# Side-chain swaps in an antibody Fv against a response regulator receiver domain

The target, a response regulator receiver domain protein from Nitrosopumilaceae (possibly one domain of it): MSKKFPIVLIIDDAQKFREFCEFVIKRTTKWIRVYVAKDGLEGLKMYEQYEPDLILLDLNMPKVDGFDVLKYIIKKDKNTKIIVTTSYDDSQENINRVIKLGAISFLAKPMNHIILMKTVSDALYNGKTTGLNNVKSTVSNLH

The starting Fv: VH: EVQLLESGGGLVQPGGSLRLSCAASGFTVRFHAMNWVRQAPGKGLEWVSSIYGFLGPTYYADSVKGRFTISRDNSKNTLYLQMNSLRAEDTAVYYCAGREYRIITEVWGQGTTVTVSS VL: DIQMTQSPSSLSASVGDRVTITCRSSQRISVYLNWYQQKPGKAPKLLIFVAKYRASGVPSRFRGSGSETDFTLTISGLQPEDSATYYCQQYNSFTPTFGGGTKVEIK

Computed backbone of the complex, before any changes:
């Protein structure tokens, strides 16, 4: 399936965080497609269906461990861009582990719309995704 | 290996102009948030300007707004700082810096010196 | 712009000592604070990000803590190579401002 615009997949069990991400990204630009998954199983299904350009992945999910989701996706395609989202009270050891496993960065919760869009924009532009030129003009309007 | 190299510093009279360059190797400037940071002799670090994302928003410290312009040339993999209406207080070492997203660190250049003196 | 106030401006300590540097922001910045180490004649080096996590290759004797407006960097078991100036920087906004720095000297 050919896609003209970048796709971001949010895999996180926190409803408020999923809603925040959808709202901020969609309000900032019409040029990014956003999908949300409430757990790791739904996330893996959407990963295969949509082939996202960027994944925000929660480590702490009740059904499927975020580490296992990370390992699965990187094993299938080591170039998949995954940013791990985590609480501030995660250990240094866990952060080091996700980067070693292949996450490109991590993002501490809670965050404001500026941090979210800085992170998403930088990650999407660091790649091969077509249509990114339209995203860049919209990001300039962030408060 | 990933490197940033600043150039374009020198001695300039007040009111003059300079353009600083930051050439990147092993690191793609258009895909990273990039920053200019300066340090006056014997003083601390001062953030000067940032550019976010591919041709994305630019921001400036109040002390340089309207006088300095951050930009990049993707074909040359180079970040620029155009400095106009220079003042004595702009005298500093100017560093460029960017986040290396594949490992948890930042890449900094060695700095280039700007001296504004009559 | 968000102002960052760092203290002390300098300190002198012996090898093996525990030293503490503080950084206070004029506004709430959650946990989006970096600590940098700078040795004379060299570019700064990222030590700590997100207030408490060590960057790659940074020894465990460096520990960051704090949130919102009050942050600390602690060096436990000071080593000769830790003689440097340390800076905090907030990045909770598009204008990532630095603290004034703390010079750490070995007696």
């Amino acid at each position: 399936m050919s896609k003209k615009f970048p796709i971001v997949l949010i895999i996180d069990d926190a409803q408020k965080f999923r809603e925040f991400c959808e709202f901020v990204i969609k309000r900032t630009t019409k040029w990014i497609r956003v999908y949300v998954a409430k757990d790791g199983l739904e996330g893996l299904k959407m990963y295969e269906q949509y082939e996202p350009d960027l994944i925000l992945l929660d480590l702490n999910m009740p059904k499927v461990d975020g580490f296992d989701v990370l390992k699965y996706i990187i094993k299938k395609d080591k170039n998949t861009k995954i940013i791990v989202t985590t609480s501030y009270d995660d250990s240094q050891e866990n952060i080091n582990r996700v980067i070693k496993l292949g996450a490109i960065s991590f993002l501490a919760k809670p965050m404001n719309h500026i941090i979210l869009m800085k992170t998403v924009s930088d990650a999407l532009y660091n790649g091969k995704t077509t249509g990114l030129n339209n995203v860049k003009s919209t990001v300039s309007n962030l408060h | 290996e990933v490197q940033l190299l600043e150039s374009g510093g020198g001695l300039v009279q007040p009111g003059g102009s300079l353009r600083l360059s930051c050439a990147a190797s092993g690191f793609t400037v258009r895909f990273h948030a990039m920053n200019w940071v300066r340090q006056a002799p014997g003083k601390g670090l001062e953030w000067v300007s940032s550019i976010y994302g591919f041709l994305g928003p630019t921001y400036y410290a109040d002390s340089v707004k309207g006088r300095f312009t951050i930009s990049r040339d993707n074909s040359k993999n180079t970040l620029y700082l155009q400095m106009n209406s220079l003042r004595a207080e702009d005298t500093a070492v100017y560093y460029c810096a960017g986040r290396e997203y594949r490992i948890i660190t930042e890449v900094w250049g060695q700095g280039t010196t700007v001296t504004v003196s009559s | 712009d968000i102002q960052m106030t760092q203290s002390p401006s300098s300190l002198s300590a012996s090898v093996g000592d525990r030293v503490t540097i503080t950084c206070r922001s004029s506004q709430r910045i959650s946990v989006y604070l970096n600590w940098y180490q700078q040795k004379p004649g060299k570019a700064p080096k990222l030590l700590i990000f997100v207030a408490k996590y060590r960057a790659s290759g940074v020894p465990s004797r460096f520990r960051g803590s704090g949130s919102e407006t009050d942050f600390t960097l602690t060096i436990s078991g000071l080593q000769p190579e830790d003689s440097a100036t340390y800076y905090c920087q907030q990045y909770n906004s598009f204008t990532p401002t630095f603290g004034g720095g703390t010079k750490v000297e070995i007696k």

Heavy- and light-chain residues carry the prefixes H: and L:, and target residues have none. Numbering is sequential along each chain rather than by an antibody scheme. Nothing was measured in a lab: every structure and outcome came from a computational prediction.

At the start, the light chain covered strand residues F106 and A108, the loop around Y88 and D90, and helical residues including I95, I114, I115 and K118. The heavy chain reached I99 with CDR-H3, while its other loops lay against K118, Y125, N126, K136 and S140. Each variant was compared with the reference, meaning the best design up to that point.

## 1. L:F94G

L:F94, in CDR-L3, rested against I114, K118, L142 and H143. Swapping it for glycine was predicted to diminish binding, so the start remained the reference. The variant could not be placed reliably on the target. Glycine presumably gave up hydrophobic contact and may also have loosened the loop.

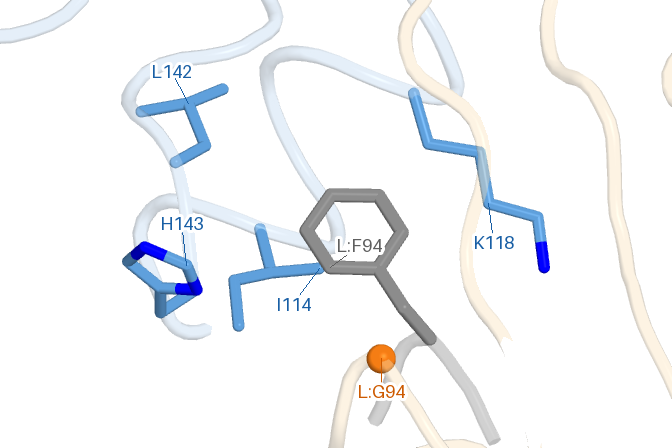
L:F94G beside I114, K118, L142 and H143, with the old side chain in gray, the new residue in orange and target residues in blue. Here and below, any dashes link polar atoms that lie close in one sampled model; the description keeps to bonds found in a majority of the models.

## 2. H:Y52F, L:S30E and L:Y91F

H:Y52 leaned on K118, L:S30 grazed P110, and the backbone of L:Y91 hydrogen-bonded to K118. Together, these swaps were predicted to diminish binding and were dropped. The modelled complex was too uncertain to show whether the missing hydroxyls or the added negative charge mattered.

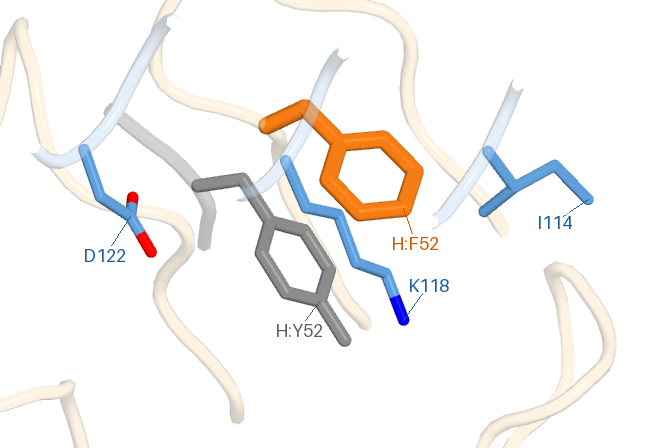
H:Y52F with I114, K118 and D122.

## 3. L:Y32K, L:K52I and L:Y53T

L:Y32 hydrogen-bonded to the A108 backbone and touched M111 and I115. In CDR-L2, L:K52 and L:Y53 both bonded to the backbone of Y88 and D90, and the tyrosine also covered Q92, I95 and F106.

Predicted binding diminished sharply, and the reference stood. No dependable pose emerged. Isoleucine has no side-chain donor and threonine lacks tyrosine's reach, so a lost grip on the Y88 loop is plausible, though no single swap can be blamed.

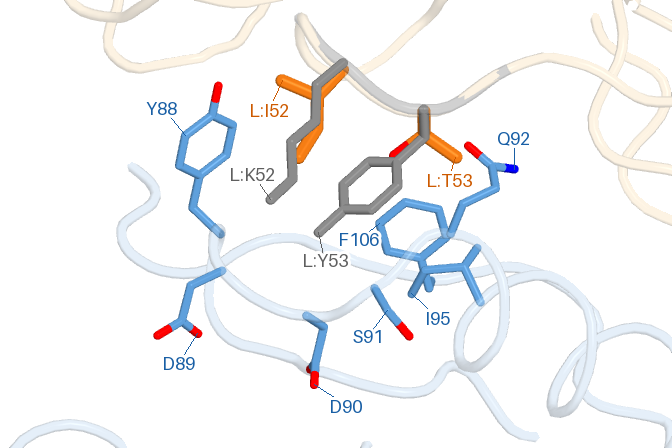
L:Y53T and L:K52I, laid onto the reference pose, near Y88, D90, Q92, I95 and F106.

## 4. H:F31D, H:I103Q and H:I104L

H:F31, in CDR-H1, lay against Y125 and N126. In CDR-H3, H:I103 had no consistent partner and H:I104 touched I99. This combination was predicted to boost binding greatly and became the reference.

H:D31 kept Y125, H:L104 kept I99, and H:Q103 still lacked a steady contact. Elsewhere, L:F94 slipped off K118, but the H:A33 backbone bonded to D122, while H:F54 reached P6 and formed a main-chain hydrogen bond with S121. The heavy chain may have seated more closely, although the swap responsible was not isolated.

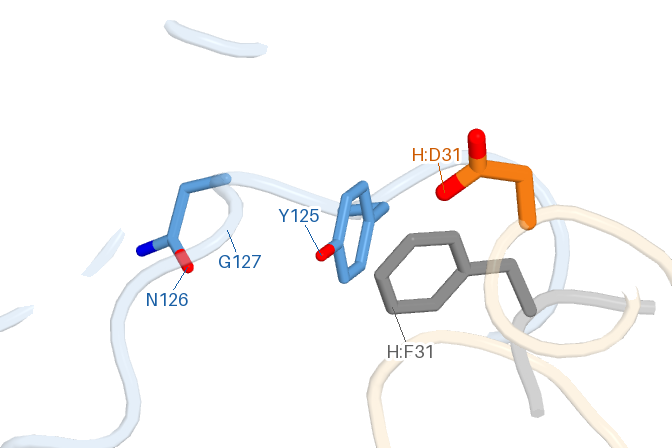
H:F31D next to Y125, N126 and G127.

## 5. H:G53N

H:G53, in CDR-H2, only brushed S121 and D122. Asparagine here was predicted to boost binding, and the swap was carried forward.

H:N53 settled against D122 and hydrogen-bonded to its backbone. Its neighbors engaged too: H:Y52 met S121, H:F54 met W31, and the H:L55 backbone bonded to N126, although L:A51 left Y88. A small polar side chain probably filled a gap and steadied the whole loop.

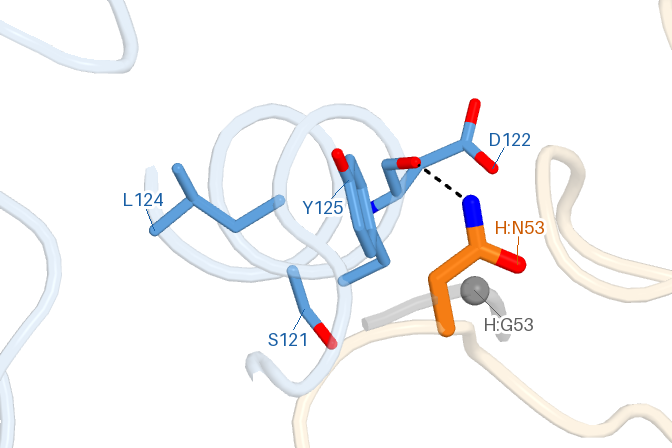
H:G53N among S121, D122, L124 and Y125.

## 6. H:F54L, L:F49L and L:F94M

H:F54 now sat in a largely hydrophobic patch formed by P6, W31, I32, S121, L124 and L132. Framework residue L:F49 touched F106, and L:F94 touched I114 and K118. Replacing all three rings was predicted to diminish binding severely, and none of the swaps was kept.

H:L54 contacted only S121, L124 and Y125, and the backbone bonds at that position disappeared. L:L49 retained F106, while L:M94 met I114 and L142. Poorer filling of hydrophobic surfaces is a likely cause, but the cost cannot be divided among the swaps.

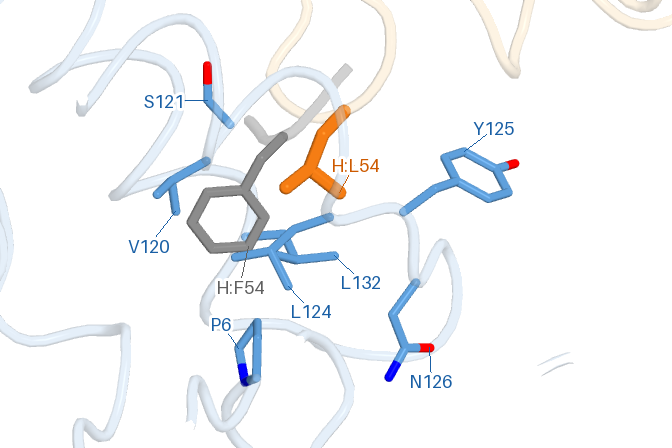
H:F54L with P6, S121, L124, Y125 and L132.

## 7. L:Y91P

L:Y91, in CDR-L3, touched I115 and bonded to K118 through its backbone. Proline left predicted binding about the same and was not adopted. Both interactions survived, which suggests that the phenol ring contributed little. Proline still offers a carbonyl to accept a hydrogen bond.

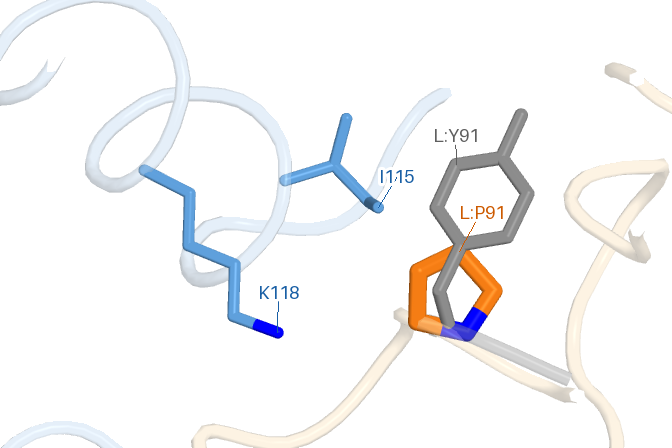
L:Y91P beside I115 and K118.

## 8. H:R30S, H:Y101R and L:Y91L

H:R30 lay on Y125, and L:Y91 engaged I115 and K118. H:Y101, in CDR-H3, touched I104 and hydrogen-bonded to D122 and the backbone of D122 and A123. The variant was predicted to diminish binding and was set aside.

H:S30 shifted to N126, L:L91 kept just its backbone bond, and H:R101 retained only the bond to the D122 backbone. Arginine made no salt bridge with that aspartate. Given the tolerance for proline at L:Y91, the heavy-chain swaps seem the likelier cause.

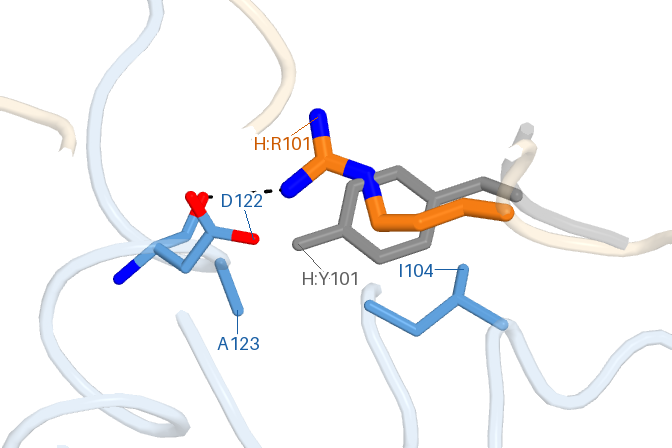
H:Y101R near I104, D122 and A123.

## 9. H:R102A

H:R102, in CDR-H3, hydrogen-bonded to the G102 backbone, lay along I104 and paired with its main chain. With alanine, predicted binding diminished, so arginine stayed. H:A102 lost those interactions and merely skimmed I99. A long side chain apparently helped hold the two backbones together.

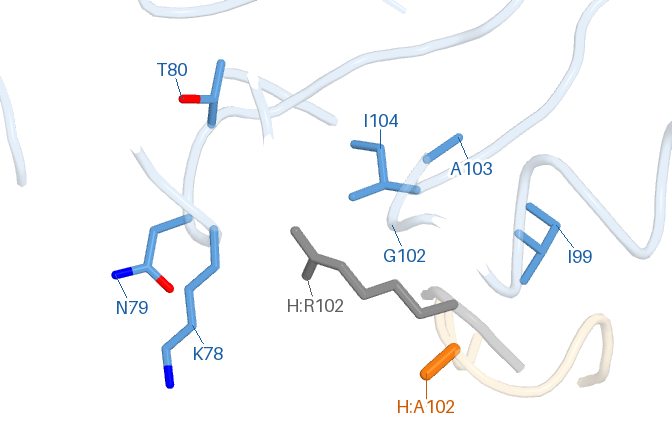
H:R102A with I99, G102, A103 and I104.

## 10. H:R102K

The same arginine, with its contacts to G102 and I104, was swapped for lysine. Predicted binding was essentially unchanged, as was the reference. H:K102 lost the bond to G102 but preserved the packing and main-chain pairing with I104. Taken with alanine, this suggests that length, and perhaps positive charge, mattered more than the guanidinium group.

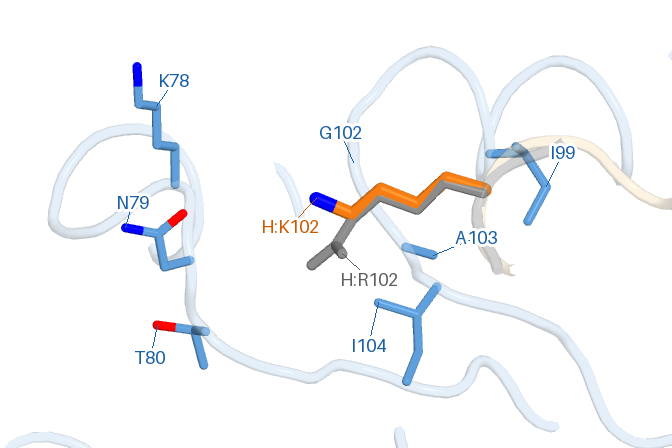
H:R102K with I99, G102, A103 and I104.

## 11. H:F54L, H:P57I and H:T58L

Within CDR-H2, H:F54 occupied its hydrophobic patch, H:P57 touched N141 and L142, and H:T58 shared a main-chain bond with S140. The swaps made little difference to predicted binding and were not retained.

This time H:L54 kept P6, I32, L124 and the main-chain bond with S121. H:I57 touched L142, and H:L58 met S137. Leucine thus seemed able to serve here, so the loss in variant 6 may have come from its light-chain swaps or from that particular combination.

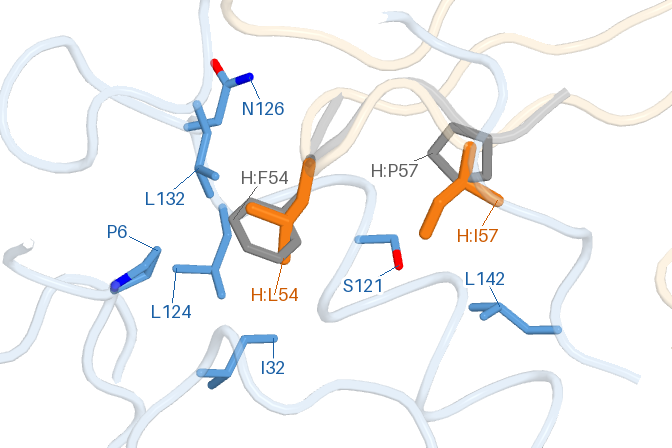
H:F54L and H:P57I with P6, I32, S121, L124 and L142.

## 12. H:L55T

H:L55, in CDR-H2, nestled against W31, V135 and V139, with its backbone bonded to N126. Threonine was predicted to diminish binding greatly and was discarded. H:T55 touched V135 and K136 but lost W31, V139 and the N126 bond. It was probably too short and polar for this greasy surface.

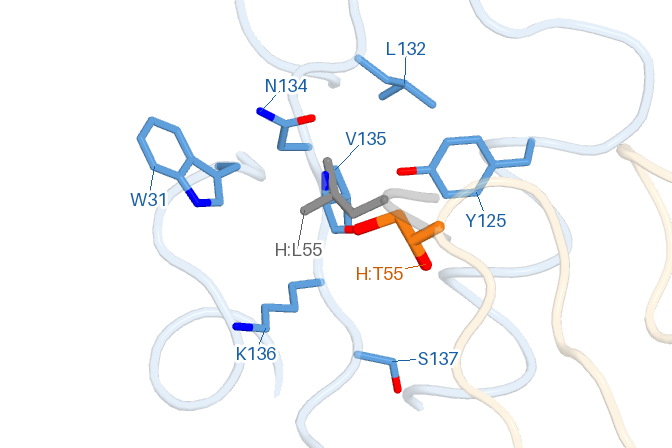
H:L55T near W31, L132, V135 and K136.

## 13. H:L55G

Glycine removed the same leucine side chain from W31, V135 and V139 altogether. Predicted binding again diminished steeply, and leucine stayed. There was no trustworthy pose to inspect, but both swaps point to H:L55 as a hydrophobic anchor.

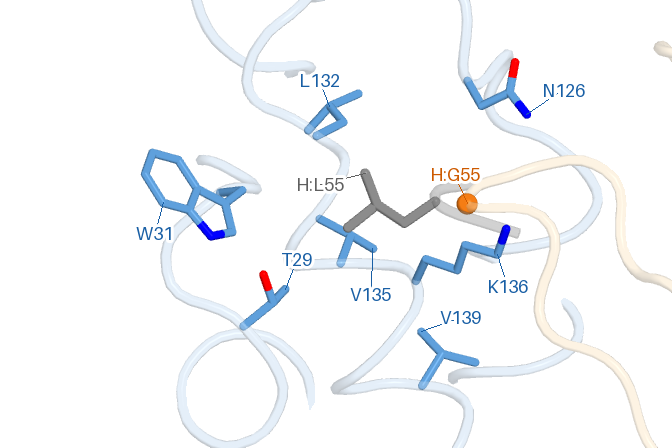
H:L55G with W31, N126, V135 and V139.

## 14. H:Y52W

H:Y52, in CDR-H2, lay along the helix bearing K118, S121 and D122. Tryptophan was predicted to boost binding, making this variant the reference.

H:W52 kept K118 and S121, left D122, and extended to I114, M117 and V139. H:N53 gained bonds to N126 and the L124 backbone, while H:A33 lost D122 and H:F54 lost its main-chain bond with L124. The extra hydrophobic surface covered by the indole likely outweighed those losses.

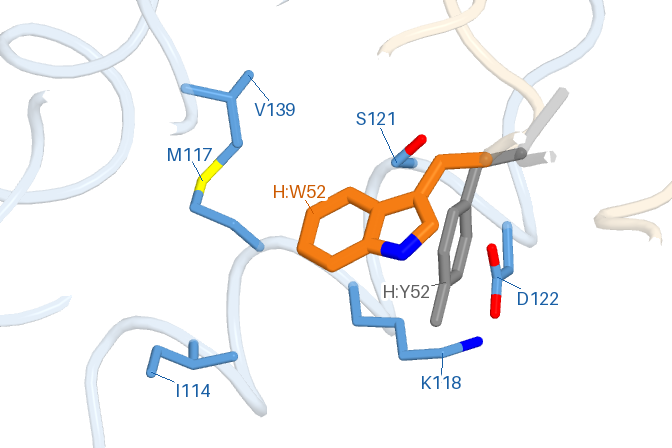
H:Y52W against I114, M117, K118, S121, D122 and V139.

## 15. L:Y32N

L:Y32, in CDR-L1, bonded to the backbone of A108 and P110 and touched M111 and I115. With asparagine, predicted binding held about steady, and the reference kept its tyrosine.

L:N32 retained only I115, and heavy-chain contacts were both gained and lost. The contacts do not readily explain this tolerance. It suggests that variant 3 suffered from its new lysine or its CDR-L2 swaps more than from losing this ring.

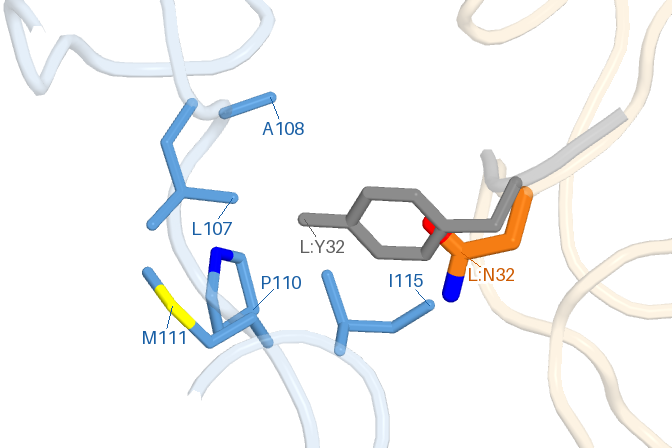
L:Y32N beside A108, P110, M111 and I115.

## The best design and what the target favors

Variant 14 was the best overall, carrying H:F31D, H:Y52W, H:G53N, H:I103Q and H:I104L. It was predicted to bind far better than the start, with a confidently modelled interface.

Its sequence: VH: EVQLLESGGGLVQPGGSLRLSCAASGFTVRDHAMNWVRQAPGKGLEWVSSIWNFLGPTYYADSVKGRFTISRDNSKNTLYLQMNSLRAEDTAVYYCAGREYRQLTEVWGQGTTVTVSS VL: DIQMTQSPSSLSASVGDRVTITCRSSQRISVYLNWYQQKPGKAPKLLIFVAKYRASGVPSRFRGSGSETDFTLTISGLQPEDSATYYCQQYNSFTPTFGGGTKVEIK

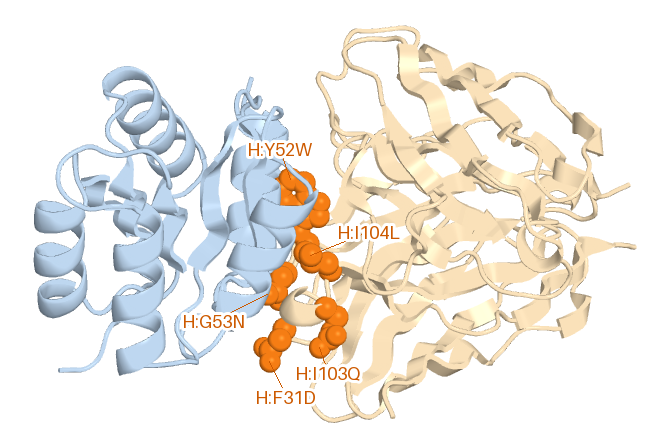
The whole final complex, with the target pale blue, the binder pale orange and side chains that differ from the start as orange spheres.

The predictions most clearly favored a CDR-H2 that combines hydrophobic bulk with hydrogen bonds to the target backbone. That meant a large aromatic at H:52 reaching I114, M117 and V139, asparagine at H:53 beside D122, and leucine at H:55 against W31 and V135. H:54 suited phenylalanine, with leucine tolerated in one combination. In CDR-H3, they favored arginine or lysine at H:102 along I104 and, less certainly, tyrosine at H:101. H:D31, H:Q103 and H:L104 were supported only as a set.

On the light chain, the predictions favored keeping phenylalanine at L:94 against I114 and, on evidence from grouped swaps, L:K52 and L:Y53 on the Y88 loop. L:91 accepted proline and L:32 accepted asparagine, without gain. The changes they disfavored were small or polar residues at H:55, truncation at H:102 or L:94, and removal of several interface rings at once.